Target, a cupin type-2 domain-containing protein from Corynebacterium: MSFHDVIAAAPAPVDGDGPAVQRLQTADGVNLIAMRFRAGQSLPDHRAAHPILVQCMEGRVRFSVGDRTETLTPGRVAHLPSMVPHRVDADEDSVFLLSMLT

Starting binder, a nanobody (VHH): EVQLVESGGGLVQPGGSLRLSCVGSGRGLRDAFFGWYRQAPGQEPEFLARITGTGEAKYADSVKGRFTISRDLAKSTVYLQMDYLKPEDTAVYYCNAFLVLTFDKAWGQGTQVTVSS

Here is the predicted structure of the unmutated complex.
């Protein structure tokens, strides 16, 4: 069993246009990655090698796939198949959890 | 395993130009986001520029209009063209890669740029 307090474990914010990124776990069919965004930071269009679940643990981000954009706040989960392009744009200071299903 | 090697640093007079290279080896580099950072002694690292897997570039205000990031996918190489160099550009310059397919990061060892008369 592993336990993660994602908000506390998320890294300190970094300069630049993208978030600070911290891998929390690599094992047992899932890689857990925490990210901390300052308001206005983004991850521009990219794709992941595995299916992902994404959650905003604190704050507010916009998650976009093609022309569709969903606002993620705590309590919402998005799933995306592997290799589908997507982007994340933070509207507020935010903590974002990415669960990569390996 | 991804490895990054910077080169092209050196001594240059104020107003001069340098082009830094970052040569990558390993898997996942085609989709990776590449960035350039610099650090002067006793200072925090400074973000300079980033280029995405699709070629979209973004720059820090301090270097906008003077520095240009580009990439050559065939050579697995990212460049930082630095024009109109000033003494305050003196620093160790680092390339990094954000391997977005797997959310891994890689850093190079750095290359020294010195701008002085």
């Amino acid at each position: 069993m592993s336990f993660h307090d994602v908000i506390a474990a998320a890294p300190a914010p970094v300069d630049g246009d993208g978030p600070a990124v911290q891998r929390l776990q690599t094992a047992d069919g899932v890689n857990l990655i925490a990210m901390r965004f300052r308001a206005g930071q983004s991850l521009p269009d990219h794709r992941a090698a595995h299916p992902i679940l994404v959650q905003c643990m604190e704050g507010r981000v916009r998650f976009s796939v093609g022309d569709r954009t969903e606002t993620l706040t705590p309590g919402r989960v998005a799933h995306l198949p592997s290799m589908v392009p997507h982007r994340v744009d933070a509207d507020e200071d935010s903590v974002f959890l990415l669960s990569m299903l390996t | 395993e991804v490895q990054l090697v910077e080169s092209g640093g050196g001594l240059v007079q104020p107003g001069g130009s340098l082009r830094l290279s970052c040569v990558g080896s390993g898997r996942g580099l085609r989709d990776a986001f590449f960035g350039w950072y610099r650090q002067a002694p006793g200072q925090e690292p400074e973000f300079l520029a980033r280029i995405t897997g699709t070629g979209e570039a973004k720059y820090a205000d301090s270097v906008k209009g003077r520095f240009t990031i580009s990439r050559d996918l065939a050579k697995s190489t990212v460049y930082l063209q630095m024009d109109y160099l000033k003494p305050e550009d003196t620093a160790v310059y680092y390339c990094n890669a954000f391997l977005v397919l797997t959310f891994d990061k890689a850093w190079g060892q750095g290359t020294q740029v010195t701008v002085s008369s």

The site on the target comprised the strand residues Val21, Arg23, Ile33, Met35, Leu43, Leu98 and Met100, together with the loop residues Asp15 to Asp17, Pro44 to Ala49, Met83 and His86. Numbering ran sequentially along each chain and followed no antibody scheme. All structures and all effects on binding were computed predictions, and none was measured. Each round made one substitution in the baseline, meaning the best design up to that point, and was judged against it.

In round 1, Lys58→Tyr in CDR2 was computed to be favorable. The starting nanobody could not be placed reliably on the target, whereas the variant adopted a pose with Tyr58 lying against target Gly16 and Asp17. Glycine leaves a loop's backbone exposed, and a flat aromatic ring plausibly covered that surface better than a flexible lysine. The variant became the baseline.

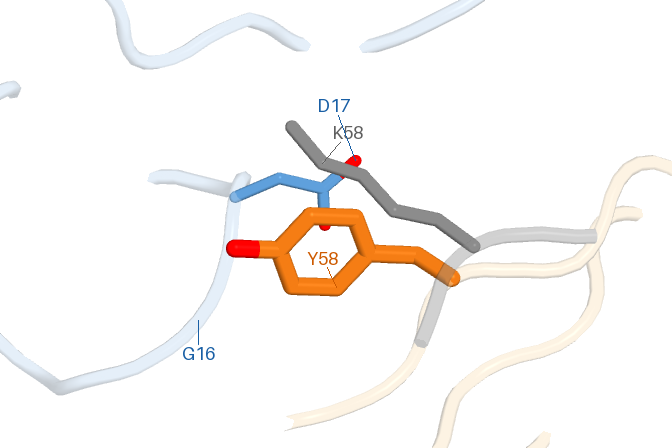
Lys58→Tyr beside target Gly16 and Asp17, with the old side chain in gray, the new one in orange and target residues in blue. Here and below, any dashes link polar atoms that lie close in one sampled model; the description keeps to bonds found in a majority of the models.

Round 2 changed the same position, Tyr58→Arg, and the computed effect was unfavorable. With the ring no longer resting on target Gly16 and Asp17, the pose became uncertain. Arginine could in principle have paired with the aspartate, but its result, like that of lysine, suggested that a long cationic chain was a poor replacement for ring packing.

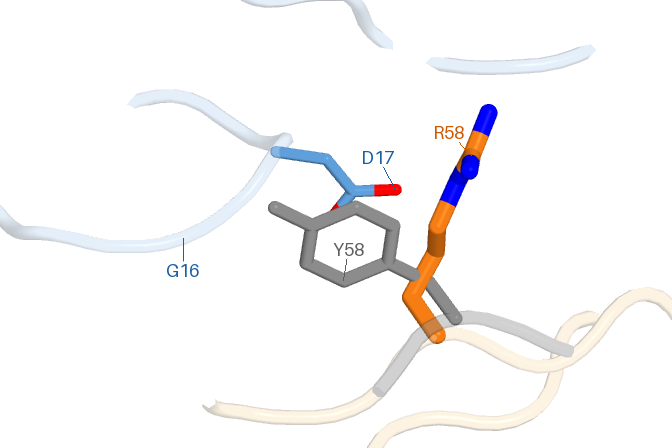
Tyr58→Arg, shown with target Gly16 and Asp17.

Glu56→Asp, also in CDR2, was computed to be strongly unfavorable in round 3. Glu56 had only grazed target Pro44, yet shortening it by a methylene group, with its charge intact, left no dependable model of the complex. So marginal a contact did not explain an effect of this size.

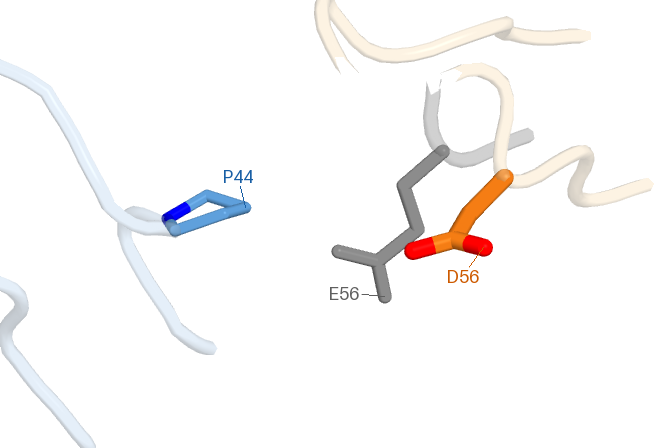
Glu56→Asp near target Pro44.

For Tyr58→Glu in round 4, the prediction was strongly unfavorable. The tyrosine's packing on target Gly16 and Asp17 gave way to an unresolved pose. Besides removing the ring, glutamate would have brought a negative charge toward a target loop carrying Asp15 and Asp17, which may be why the penalty exceeded that for arginine. Tyr58 was retained.

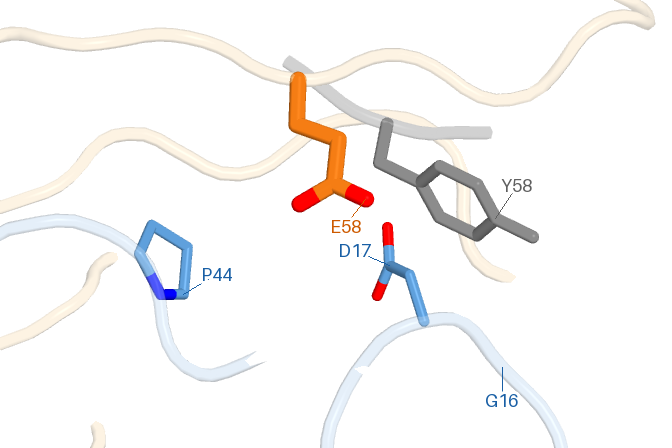
Tyr58→Glu with target Gly16, Asp17 and Pro44.

Round 5 introduced Phe103→Gly in CDR3, which was computed to be strongly unfavorable. Phe103 had sat among target Ile33, Met35, Leu43, His46, Leu98 and Met100, a largely hydrophobic pocket built mostly from strands. The glycine variant had no well-defined placement. Removing the side chain presumably left the pocket empty, and may also have made CDR3 more flexible.

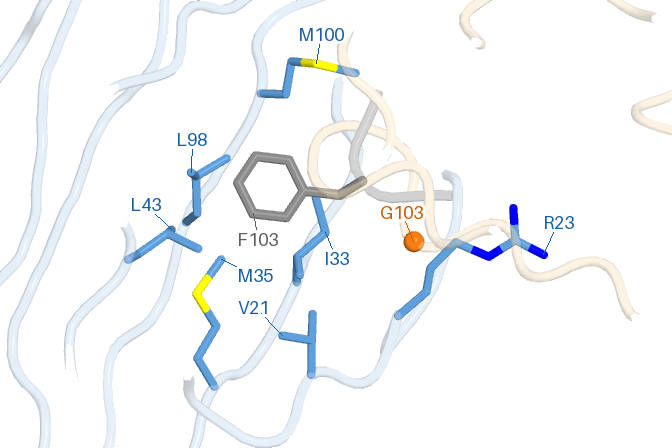
Phe103→Gly amid target Val21, Arg23, Ile33, Met35, Leu43, Leu98 and Met100.

At the next CDR3 position, Asp104→Gly gave a strongly unfavorable computed result in round 6. The aspartate had formed a salt bridge with target Arg23, and without it the binder was not positioned with any certainty. The charge pair probably helped hold the loop beside the pocket, although its loss could not be separated from the added backbone freedom of glycine.

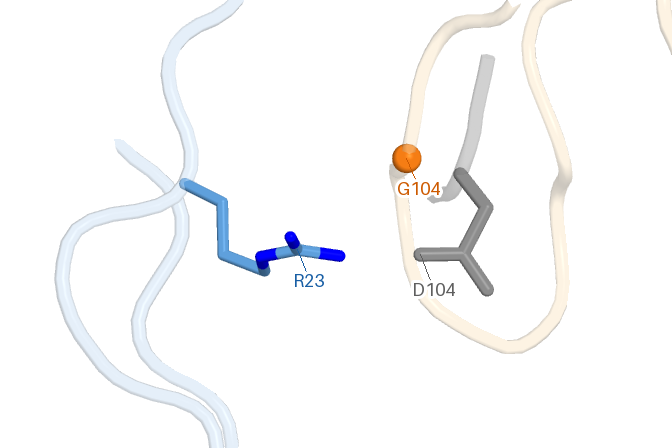
Asp104→Gly opposite target Arg23.

In round 7, the CDR3 substitution Lys105→Ala was predicted to be unfavorable. Lys105 had leaned on target Val21 and hydrogen-bonded to its backbone, while the alanine variant lacked a reliable pose. A methyl side chain offers little reach and no hydrogen-bond donor, and either shortfall could have contributed.

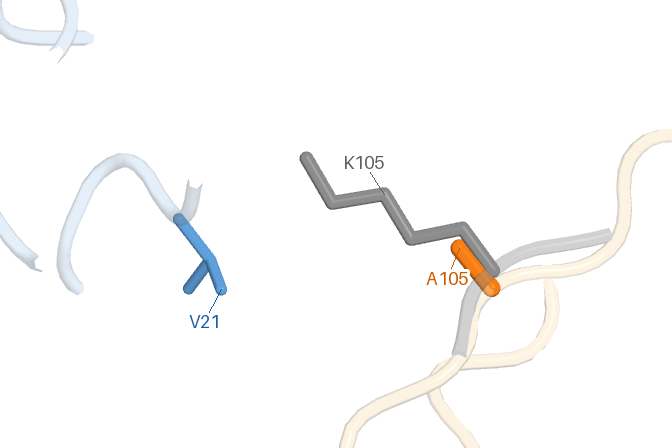
Lys105→Ala next to target Val21.

Leu101→Trp, made in CDR3 in round 8, was computed to be strongly unfavorable. Leu101 had nestled against target Arg47, Ala48, Ala49 and Met83, with its main chain hydrogen-bonded to that of Ala49. No trustworthy pose emerged with tryptophan. The indole was probably too bulky to fit there while the two backbones stayed close enough to pair.

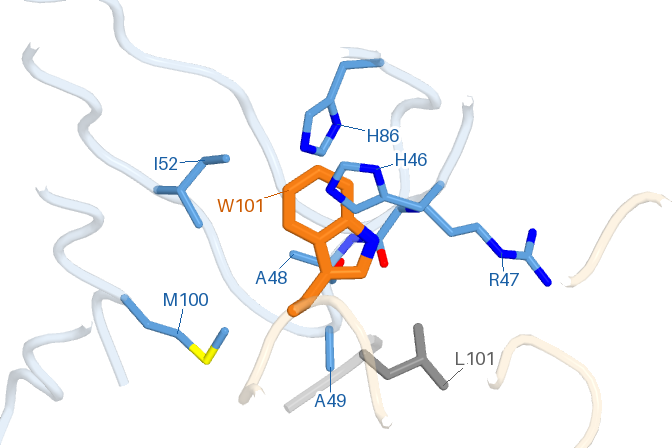
Leu101→Trp, with the variant laid onto the baseline pose, among target His46 to Ala49, Ile52, His86 and Met100.

Round 9 brought Asp31→Asn in CDR1, with a strongly unfavorable computed outcome. Asp31 had been salt-bridged to target Arg47, and the variant's position on the target was left in doubt. Because asparagine keeps nearly the same size and shape, the result pointed to the negative charge as the property that mattered.

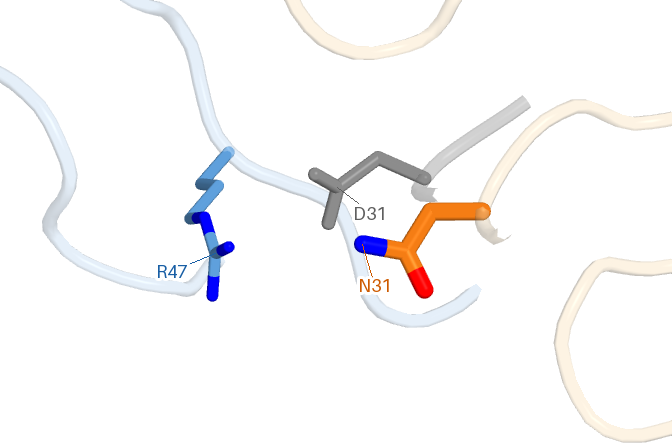
Asp31→Asn facing target Arg47.

The computed effect of Phe33→Gln, in CDR1, was strongly unfavorable in round 10. The phenyl ring had lain against target Pro44 and His46, whereas glutamine yielded no settled arrangement of the complex. Proline and histidine rings both make good partners for an aromatic face, which a flexible polar amide probably could not imitate. The baseline still carried Lys58→Tyr alone.

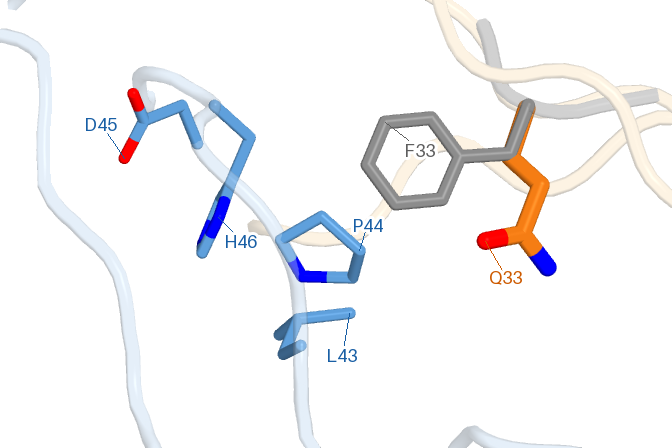
Phe33→Gln, with the variant superposed on the baseline pose, alongside target Leu43, Pro44, Asp45 and His46.

In round 11, Val100→Thr in CDR3 was computed to be strongly favorable. Threonine rested on target His46 just as valine had, while elsewhere binder Phe98 lost contact with target Leu43 and binder Phe103 with target Met100. These changes did not account for the gain. Threonine keeps the β-branched shape of valine and exchanges a methyl for a hydroxyl, which may have better suited the polar histidine, but no new hydrogen bond to the target appeared. Thr100 joined Tyr58 in the baseline.

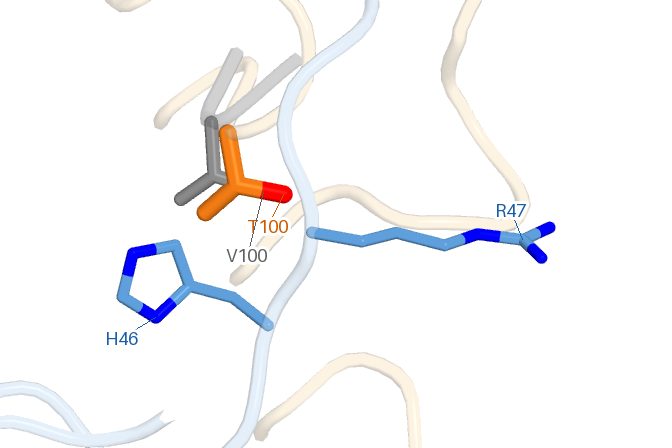
Val100→Thr beside target His46 and Arg47.

Round 12 tested Leu101→Ser, and the prediction was strongly unfavorable. Serine preserved the main-chain hydrogen bond and the packing with target Ala49, but gave up the leucine's contacts with target Arg47, Ala48 and Met83. Binder Phe103 regained contact with target Met100. Backbone pairing thus appeared insufficient without a nonpolar side chain large enough to cover the surrounding patch.

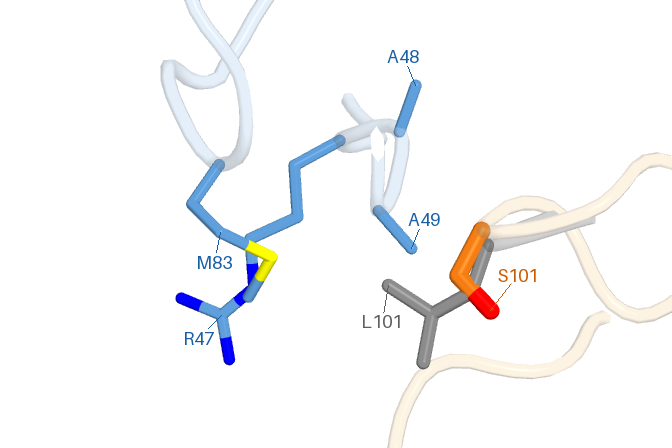
Leu101→Ser with target Arg47, Ala48, Ala49 and Met83.

Phe33→Tyr was computed to be unfavorable in round 13. Tyrosine maintained the ring's contacts with target Pro44 and His46, and added hydrogen bonds to the Pro44 backbone and to His46. The contacts alone therefore did not explain the decline. One possibility was that the new bonds failed to repay the cost of stripping water from the hydroxyl. Together with the glutamine result, this suggested a preference for a wholly nonpolar ring.

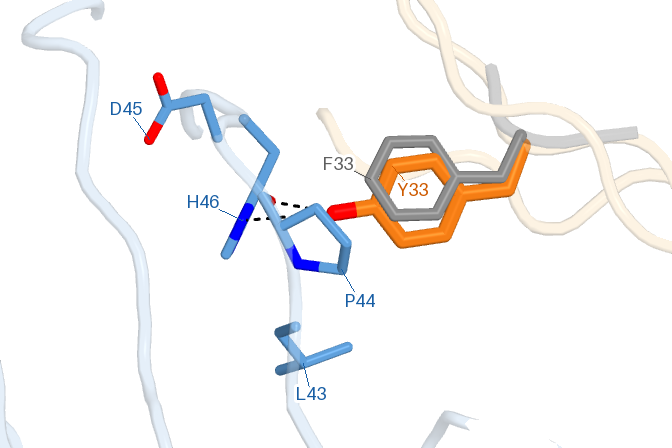
Phe33→Tyr alongside target Leu43, Pro44, Asp45 and His46.

For round 14, Thr100→Gln, the computed change was strongly unfavorable. Thr100 had sat against target His46, and the glutamine variant could not be docked convincingly. Polarity alone was therefore unlikely to be the merit of threonine. Since valine had also supported a pose, the position seemed to call for a compact, β-branched side chain.

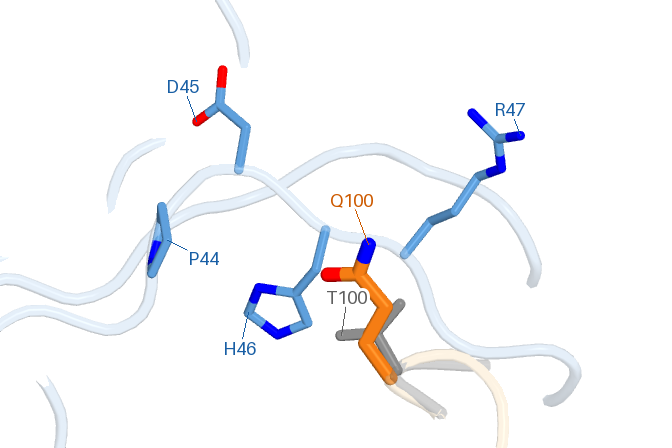
Thr100→Gln near target Pro44, Asp45, His46 and Arg47.

In CDR2, Arg50→Phe was computed to be strongly unfavorable in round 15. The arginine's salt bridge with target Asp17 was replaced by ring packing on target Pro44. Binder Tyr58 also picked up Pro44 while losing target Gly16, binder Phe103 reached target Met100, and binder Lys105 recovered its hydrogen bond to the backbone of target Val21. These additions apparently did not make up for the lost charge pair and the reduced contact with the target's acidic loop.

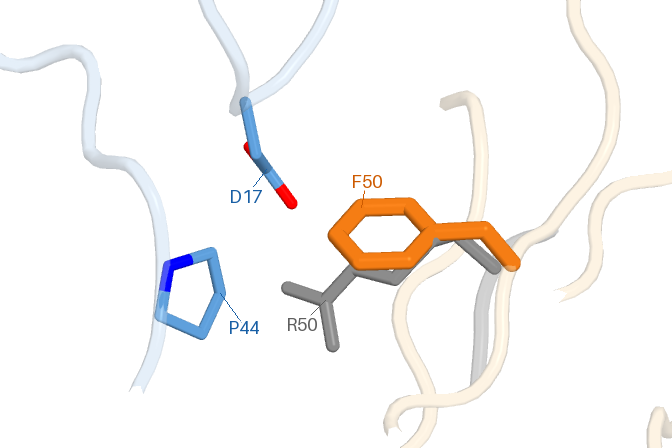
Arg50→Phe with target Asp17 and Pro44.

Round 16 examined Leu101→Phe, for which the computed result was unfavorable. Phenylalanine kept the backbone hydrogen bond with target Ala49 and the packing against target Arg47, Ala49 and Met83, but no longer touched Ala48. The penalty was smaller than for tryptophan or serine, consistent with a patch that preferred a medium-sized hydrophobic group and matched branched leucine better than a flat ring.

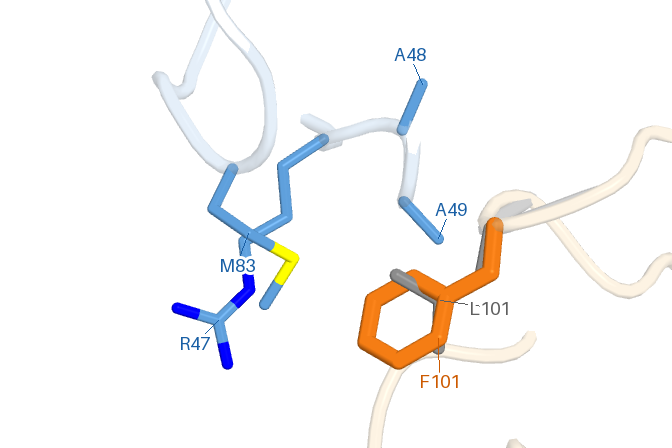
Leu101→Phe among target Arg47, Ala48, Ala49 and Met83.

In round 17, Phe103→Tyr was computed to be favorable. The ring stayed in contact with target Ile33, Met35, Leu43, His46 and Leu98, and the residue gained a hydrogen bond to His46. The hydroxyl presumably found a polar partner without disturbing the hydrophobic fit. The same exchange at binder position 33 had also added hydrogen bonding but with the opposite result, suggesting that a hydroxyl's worth depended on its surroundings. Tyr103 was carried into the baseline.

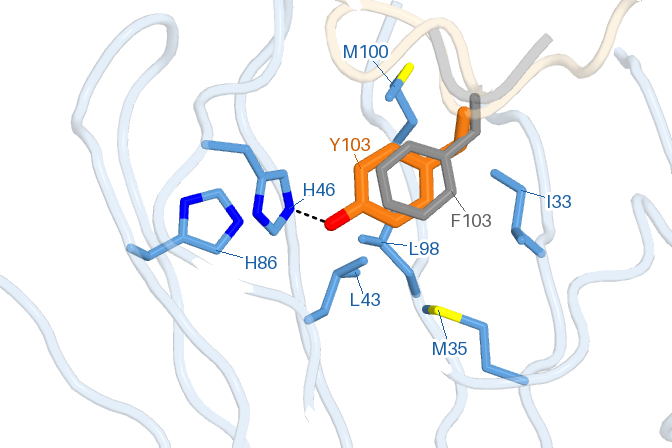
Phe103→Tyr amid target Ile33, Met35, Leu43, His46, His86, Leu98 and Met100.

Arg30→Gly in CDR1 was computed to be essentially neutral in round 18. Neither residue made a persistent contact with the target, which probably explained why a large charged side chain could be removed right beside binder Asp31 with so little effect. The baseline kept Arg30.

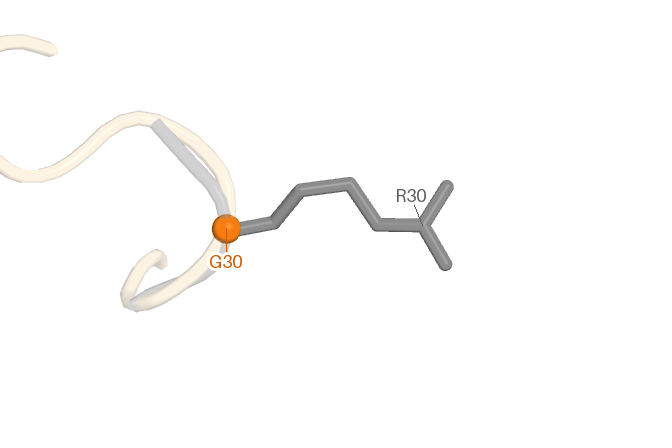
Arg30→Gly, with no target residue near enough to be drawn.

The best design overall was Lys58→Tyr + Val100→Thr + Phe103→Tyr, with the sequence: EVQLVESGGGLVQPGGSLRLSCVGSGRGLRDAFFGWYRQAPGQEPEFLARITGTGEAYYADSVKGRFTISRDLAKSTVYLQMDYLKPEDTAVYYCNAFLTLTYDKAWGQGTQVTVSS

Relative to the starting nanobody, this combination was computed to be strongly favorable, although its interface was predicted with only moderate confidence.

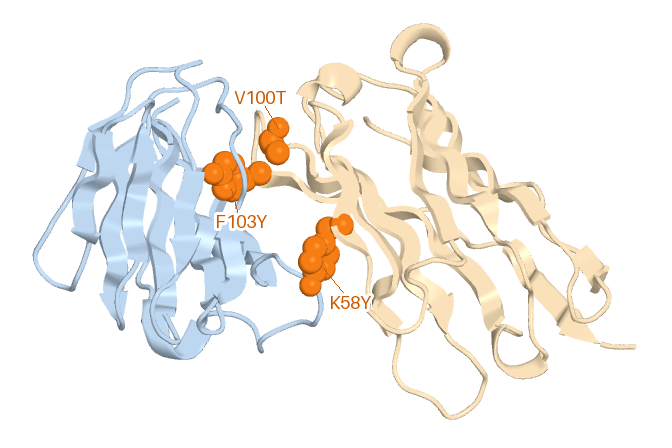
The whole final complex, with the target in pale blue, the binder in pale orange and the side chains that differ from the start as orange spheres.

Taken together, the predictions favored a binder whose CDR3 filled the target's hydrophobic pocket with an aromatic ring at position 103, preferably a tyrosine able to hydrogen-bond to target His46. Nearby, they favored a compact threonine at binder position 100 and a leucine at 101, which covered target Arg47, Ala49 and Met83 while pairing with the Ala49 backbone. They also preferred binder Lys105 to alanine beside target Val21. Outside CDR3, the preferred residues were phenylalanine at binder position 33, against target Pro44 and His46, and tyrosine at 58, over target Gly16 and Asp17.

Around this packing, the predictions favored complementary charges: binder Asp31 with target Arg47, binder Arg50 with target Asp17, and binder Asp104 with target Arg23. Binder Glu56 was also worth keeping, for reasons the contacts left unclear. The final model further placed the binder's framework Phe47 on target Asp15 and Gly16, its Thr52 on target Pro44 and its Phe98 on target Val21 and Leu43, with its Thr102 backbone hydrogen-bonded to target Arg23, but these positions were never varied.

The binder changes that the predictions disfavored were neutralizing a salt-bridge partner, putting a charge at position 58, removing the ring at 103, adding polarity at 33, lengthening the side chain at 100, and replacing leucine at 101 with a small polar or larger aromatic residue. Additional contacts did not by themselves signal better predicted binding, and once a pose was established, the computed gains came from small changes that preserved side-chain shape.